Designing a nanobody against a Filimonas response regulator

The target is a response regulator from Filimonas, and the sequence used may be a single domain of it: MDTAHSEKKRILIIEDDTDECDLMAEHFSRYFRISGFVDNYDELMHLIQPEQPPQLILTSLNLPRKNGLEILQELKSNKNLQQIPVIIMSVSFPDFLKTQAMQMGASACVDKPELYSNYATFCKDIYNLTMQ

The site takes in the target's helical stretch from T18 to Y31, the loop and strand from F32 to D39, the helix residues E43 and L47, and the N-terminal tail.

The binder is a 122-residue nanobody (VHH) that starts as: QVQLVESGGGLVQAGGSLRLSCAASGSISSFHSMGWYRQAPGKQRELVAVIKSDGRTRYADSVEGRSTISSDNAKNTVYLQLSSLKPEDTAVYYCNAQAISRLSPRVRLLYWGQGTQVTVSS

Residues are numbered sequentially along each chain, not by an antibody scheme. Every structure and outcome here is computed, and none comes from a binding measurement. Each trial alters the working design, meaning the best design so far, and is compared with it.

1. What comes of A99->V, at a CDR3 position with no steady target contact? Prediction: The variant is a better predicted binder and becomes the working design. Valine makes no steady contact either, so the contacts do not explain the gain. Its branched side chain may help to set the shape of the loop.

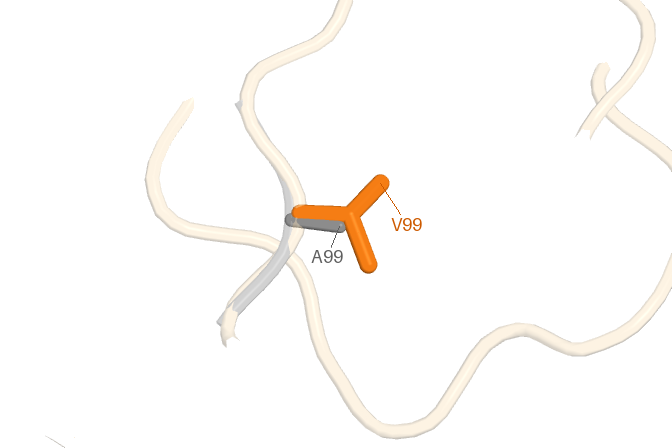
Close-up of A99->V, with the old side chain gray and the new one orange; target residues, otherwise blue, are too distant to be drawn. Here and below, any dashes link polar atoms that lie close in one sampled model; the text follows the consensus of the predictions, so the two can differ.

2. In CDR3, R108 forms a salt bridge with target D22, hydrogen-bonds to the backbone of target T18, and both packs against target F37 and pairs with its backbone. What does R108->N do? Prediction: It makes a far poorer predicted binder, and R108 stays. The nanobody can no longer be placed reliably on the target. Asparagine is short and neutral, so it probably lacks both the reach and the charge that arginine uses here.

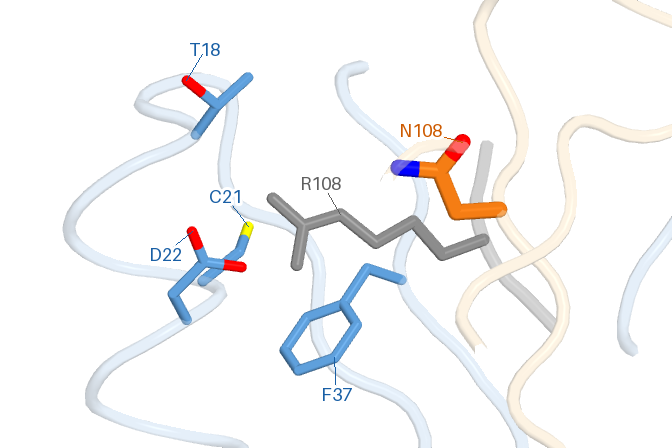
R108->N beside target T18, C21, D22 and F37.

3. How does the design respond to L109->R, where the CDR3 leucine rests against target L47? Prediction: Predicted binding is about the same, so the working design keeps leucine. Arginine still lies against L47 and adds a hydrogen bond to the backbone of target H46. Its hydrocarbon stem seems to stand in for leucine, while the extra bond brings no clear benefit.

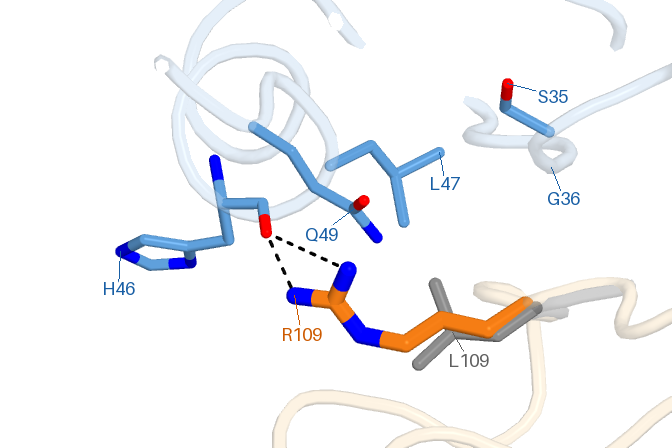
L109->R with target S35, G36, H46, L47 and Q49.

4. What follows from K52->Y, which replaces a CDR2 lysine salt-bridged to target D22? Prediction: This is a comparable predicted binder, and the change is not carried forward. Tyrosine packs against D22 in place of the charge pair. The packing may make up for the loss, or this salt bridge may matter little while binder R108 is there to pair with the same aspartate.

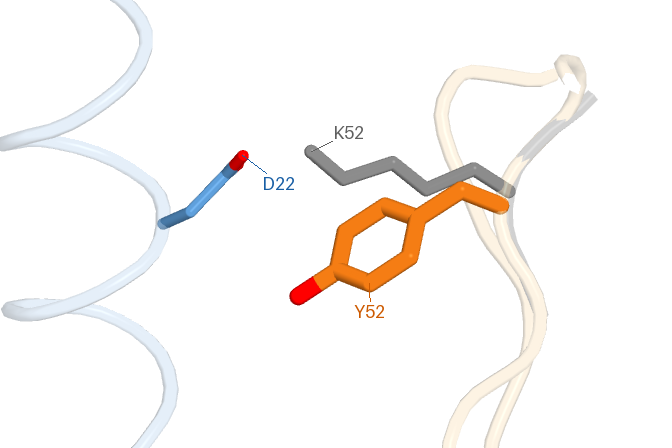
K52->Y next to target D22.

5. L110 in CDR3 lies against target I34, G36 and F37 and shares a backbone hydrogen bond with target S35. What happens with L110->Q? Prediction: A much poorer predicted binder results, and leucine is retained. No dependable bound arrangement emerges. The likely reason is that a polar amide is costly to bury against the nonpolar side chains of I34 and F37.

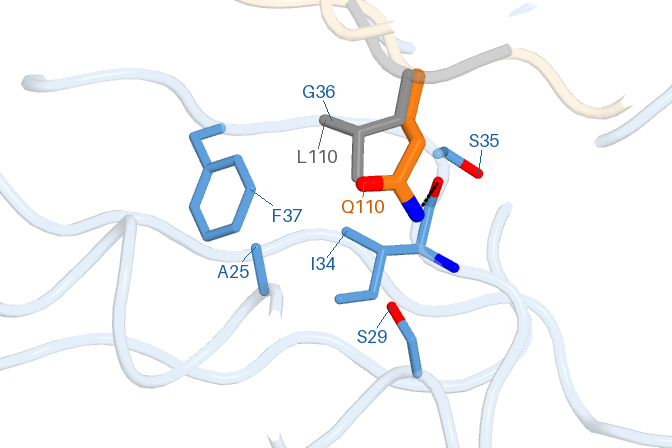
L110->Q among target A25, S29, I34, S35, G36 and F37.

6. What is the effect of S33->A + R106->G, given that S33 in CDR1 has no steady target contact and R106 in CDR3 packs and forms a salt bridge with target D39? Prediction: Together they give a better predicted binder, and both join V99 in the working design. A33 has no steady contact, and G106 only grazes target F37, V38 and D39. Framework Y37 gains a hydrogen bond to the backbone of target E26. Glycine may let the loop settle more easily, or alanine may help within the nanobody, but neither change is tested alone.

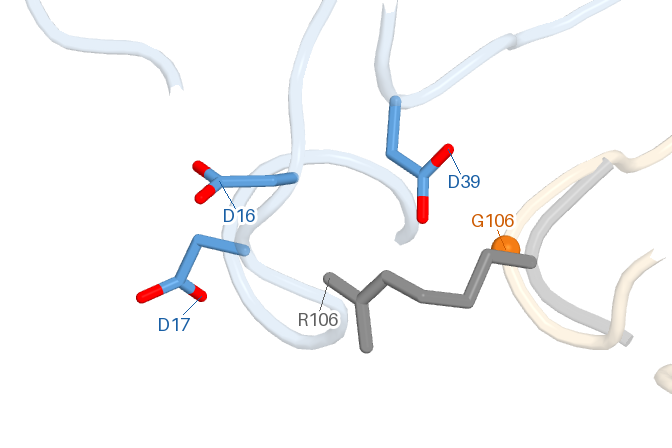
R106->G with target D16, D17 and D39.

7. Binder R108 now touches target C21 as well as T18, D22 and F37. How does R108->F fare? Prediction: The variant is a poorer predicted binder and is set aside. Phenylalanine keeps the packing against C21 and F37 and the backbone bond to F37, but loses the D22 salt bridge and the T18 hydrogen bond. Framework R45 also loses its contact with target R30 and its closeness to the like-charged target K8. The ring appears to replace arginine's bulk but not its polar work.

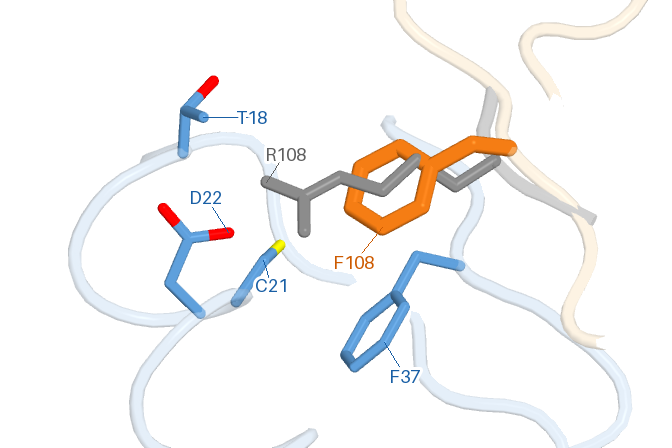
R108->F alongside target T18, C21, D22 and F37.

8. What does S29->F bring to the binder's CDR1, where the serine has no steady contact with the target? Prediction: It is neither a better nor a poorer predicted binder, so serine remains. Phenylalanine finds no lasting partner either, presumably because the position is too far from the target for added bulk to count.

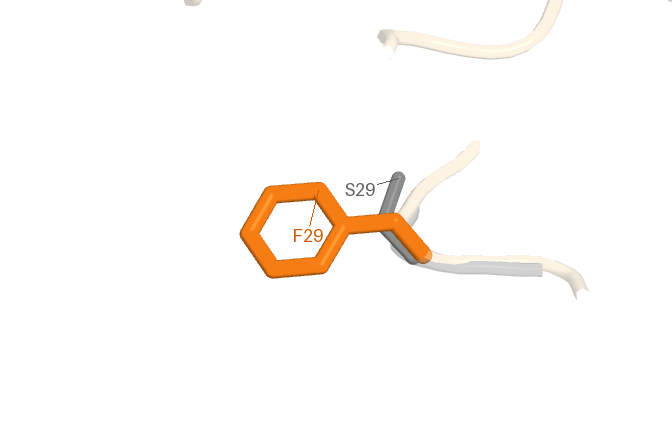
Binder S29->F, with no target residue near enough to draw.

9. In CDR3, S104 now just brushes target E43, while L110 packs against target I34 and F37 and bonds to the backbone of target S35. What comes of S104->R + L110->Y? Prediction: The pair yields a far poorer predicted binder, and neither change is kept. The complex is too uncertain for new contacts to be read. Tyrosine may be too large or too polar for the leucine's place, though the new arginine could share the blame.

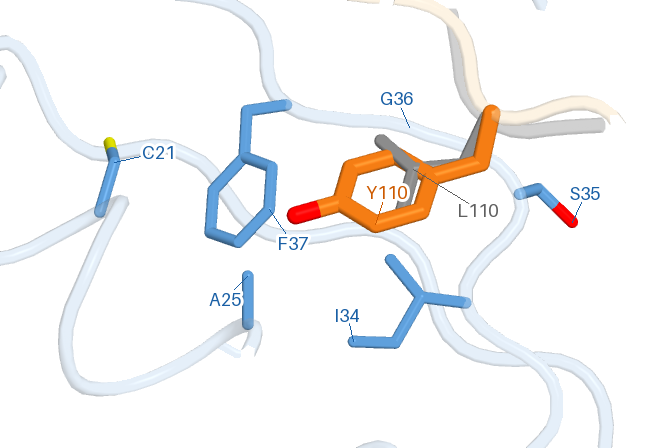
L110->Y with target C21, A25, I34, S35, G36 and F37.

10. R58 in CDR2 packs and forms a salt bridge with target E26, and R108 engages target T18, C21, D22 and F37. What does R58->D + R108->G do? Prediction: This is a much poorer predicted binder, so both arginines stay. No trustworthy placement is found. Aspartate would probably be repelled by E26, and glycine removes all the side-chain contacts of R108, but the two effects cannot be separated here.

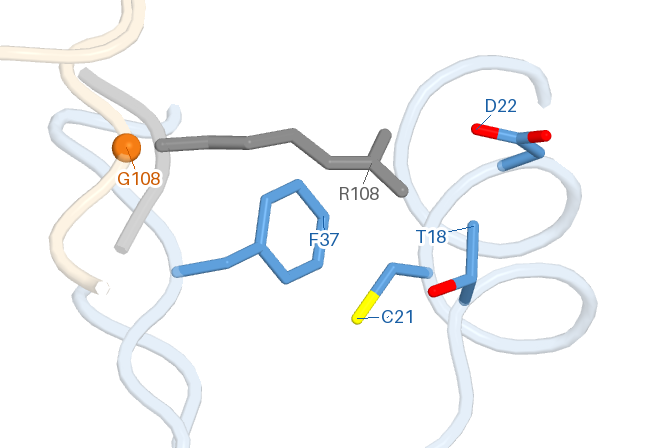
R108->G, overlaid on the earlier design's pose, with target T18, C21, D22 and F37.

11. What about R108->W + L110->E, which alters the arginine spanning target T18, C21, D22 and F37 and the leucine covering target I34 and F37? Prediction: The result is a far poorer predicted binder, and the working design stands. How this variant would sit on the target is unresolved. Tryptophan cannot form the D22 salt bridge, and glutamate would bring a charge to a nonpolar patch. Either or both could account for the loss.

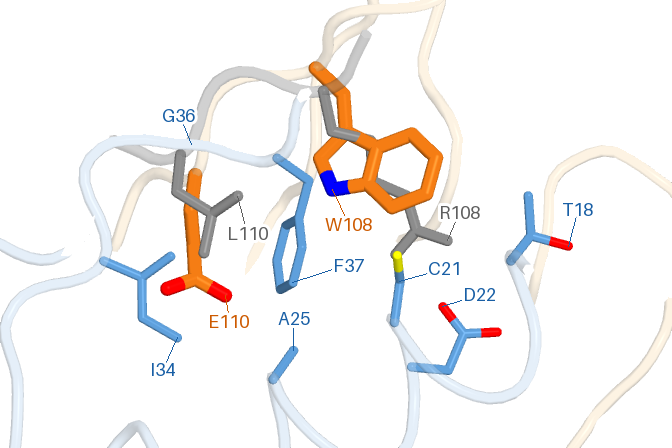
R108->W + L110->E amid target T18, C21, D22, A25, I34, G36 and F37.

12. How does R58->H play out, where the CDR2 arginine lies against target E26 and pairs with its charge? Prediction: Histidine makes a poorer predicted binder and is not adopted. It hydrogen-bonds to E26, but the salt bridge is gone, as is the bond from binder Y37 to the E26 backbone. Binder S104 gains packing against target E43. A shorter, mostly neutral side chain is probably a weaker partner for this glutamate.

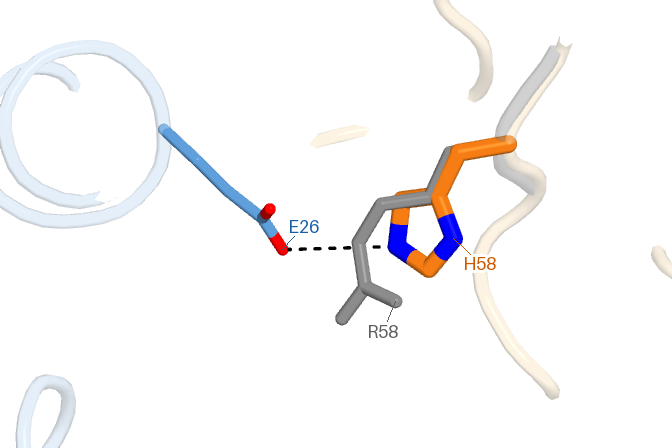
R58->H facing target E26.

13. What happens with P105->G, at a CDR3 proline that has no steady target contact? Prediction: Predicted binding is essentially unchanged, and proline stays. Glycine also makes no lasting contact, although neighbouring S104 now packs against target E43. The loop does not seem to depend on proline's rigidity at this position.

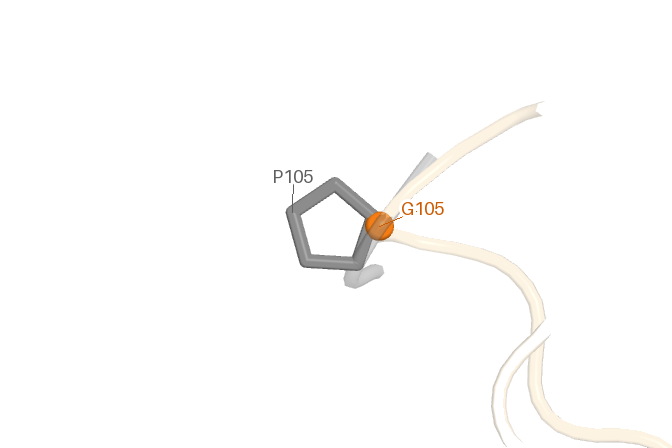
P105->G, with no target residue within drawing range.

14. Q98 in CDR3 makes only glancing contact with target D22 and A25. What does Q98->V do? Prediction: It gives a far poorer predicted binder, so glutamine is kept. Valine has no steady target contact. Framework Y37 loses its hydrogen bonds to the backbone of target A25 and E26 and its packing against target S29, leaning on E26 instead. Binder K52 gains a salt bridge to target D19 and packing against D22. These shifts suggest that Q98 helps to seat the nanobody on the target helix, a role that the new contacts do not replace.

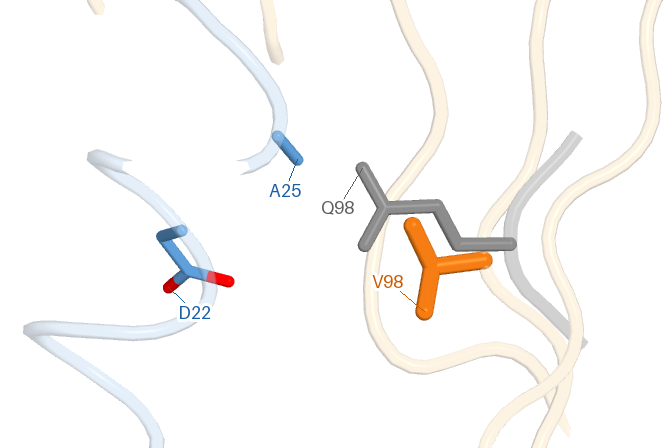
Q98->V near target D22 and A25.

15. What follows from S101->P, at a CDR3 serine with no steady target contact? Prediction: Proline makes a better predicted binder and enters the working design. It has no steady contact of its own, so the cause is probably indirect. Its ring restricts the backbone and may favor the loop's bound shape.

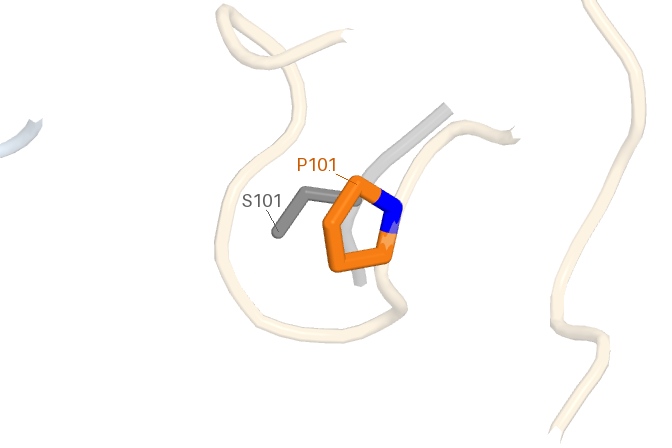
S101->P, with no target residue close enough to show.

The best design overall carries S33->A + A99->V + S101->P + R106->G. It is a far better predicted binder than the starting nanobody, and its interface is modelled with confidence. Its sequence is: QVQLVESGGGLVQAGGSLRLSCAASGSISSFHAMGWYRQAPGKQRELVAVIKSDGRTRYADSVEGRSTISSDNAKNTVYLQLSSLKPEDTAVYYCNAQVIPRLSPGVRLLYWGQGTQVTVSS

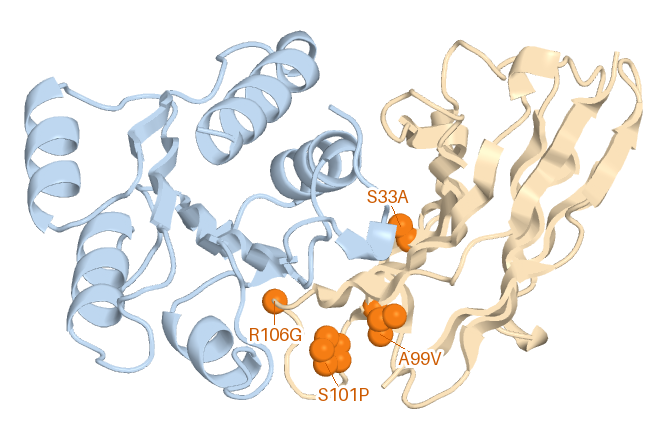
The whole final complex, with the target pale blue, the binder pale orange and the side chains that differ from the start as orange spheres.

What does this target want from a binder? The predictions favor a CDR3 that runs along the target's strand, with binder G106, R108 and L110 bonding backbone to backbone with target D39, F37 and S35, respectively. Position 108 is best served by arginine, which combines packing against target C21 and F37 with polar bonds to T18 and D22. Position 110 favors nonpolar leucine over target I34 and F37. On the target helix, the predictions favor arginine at binder position 58, opposite E26, and glutamine at 98. Framework Y37, Q39, Q44, R45, L47, Y94 and W112 also meet the helix and the N-terminal tail, though no trial varies them.

The predictions argue against polar replacements at 110, the loss of either arginine at 58 or 108, and treating Q98 as expendable because its contacts are light. Binder positions 29, 52, 105 and 109 tolerate the one replacement tried at each, without gain. The favored changes bring in small or conformationally restricted residues with little side-chain contact to the target, which suggests keeping the main contacts intact and refining the loops that present them.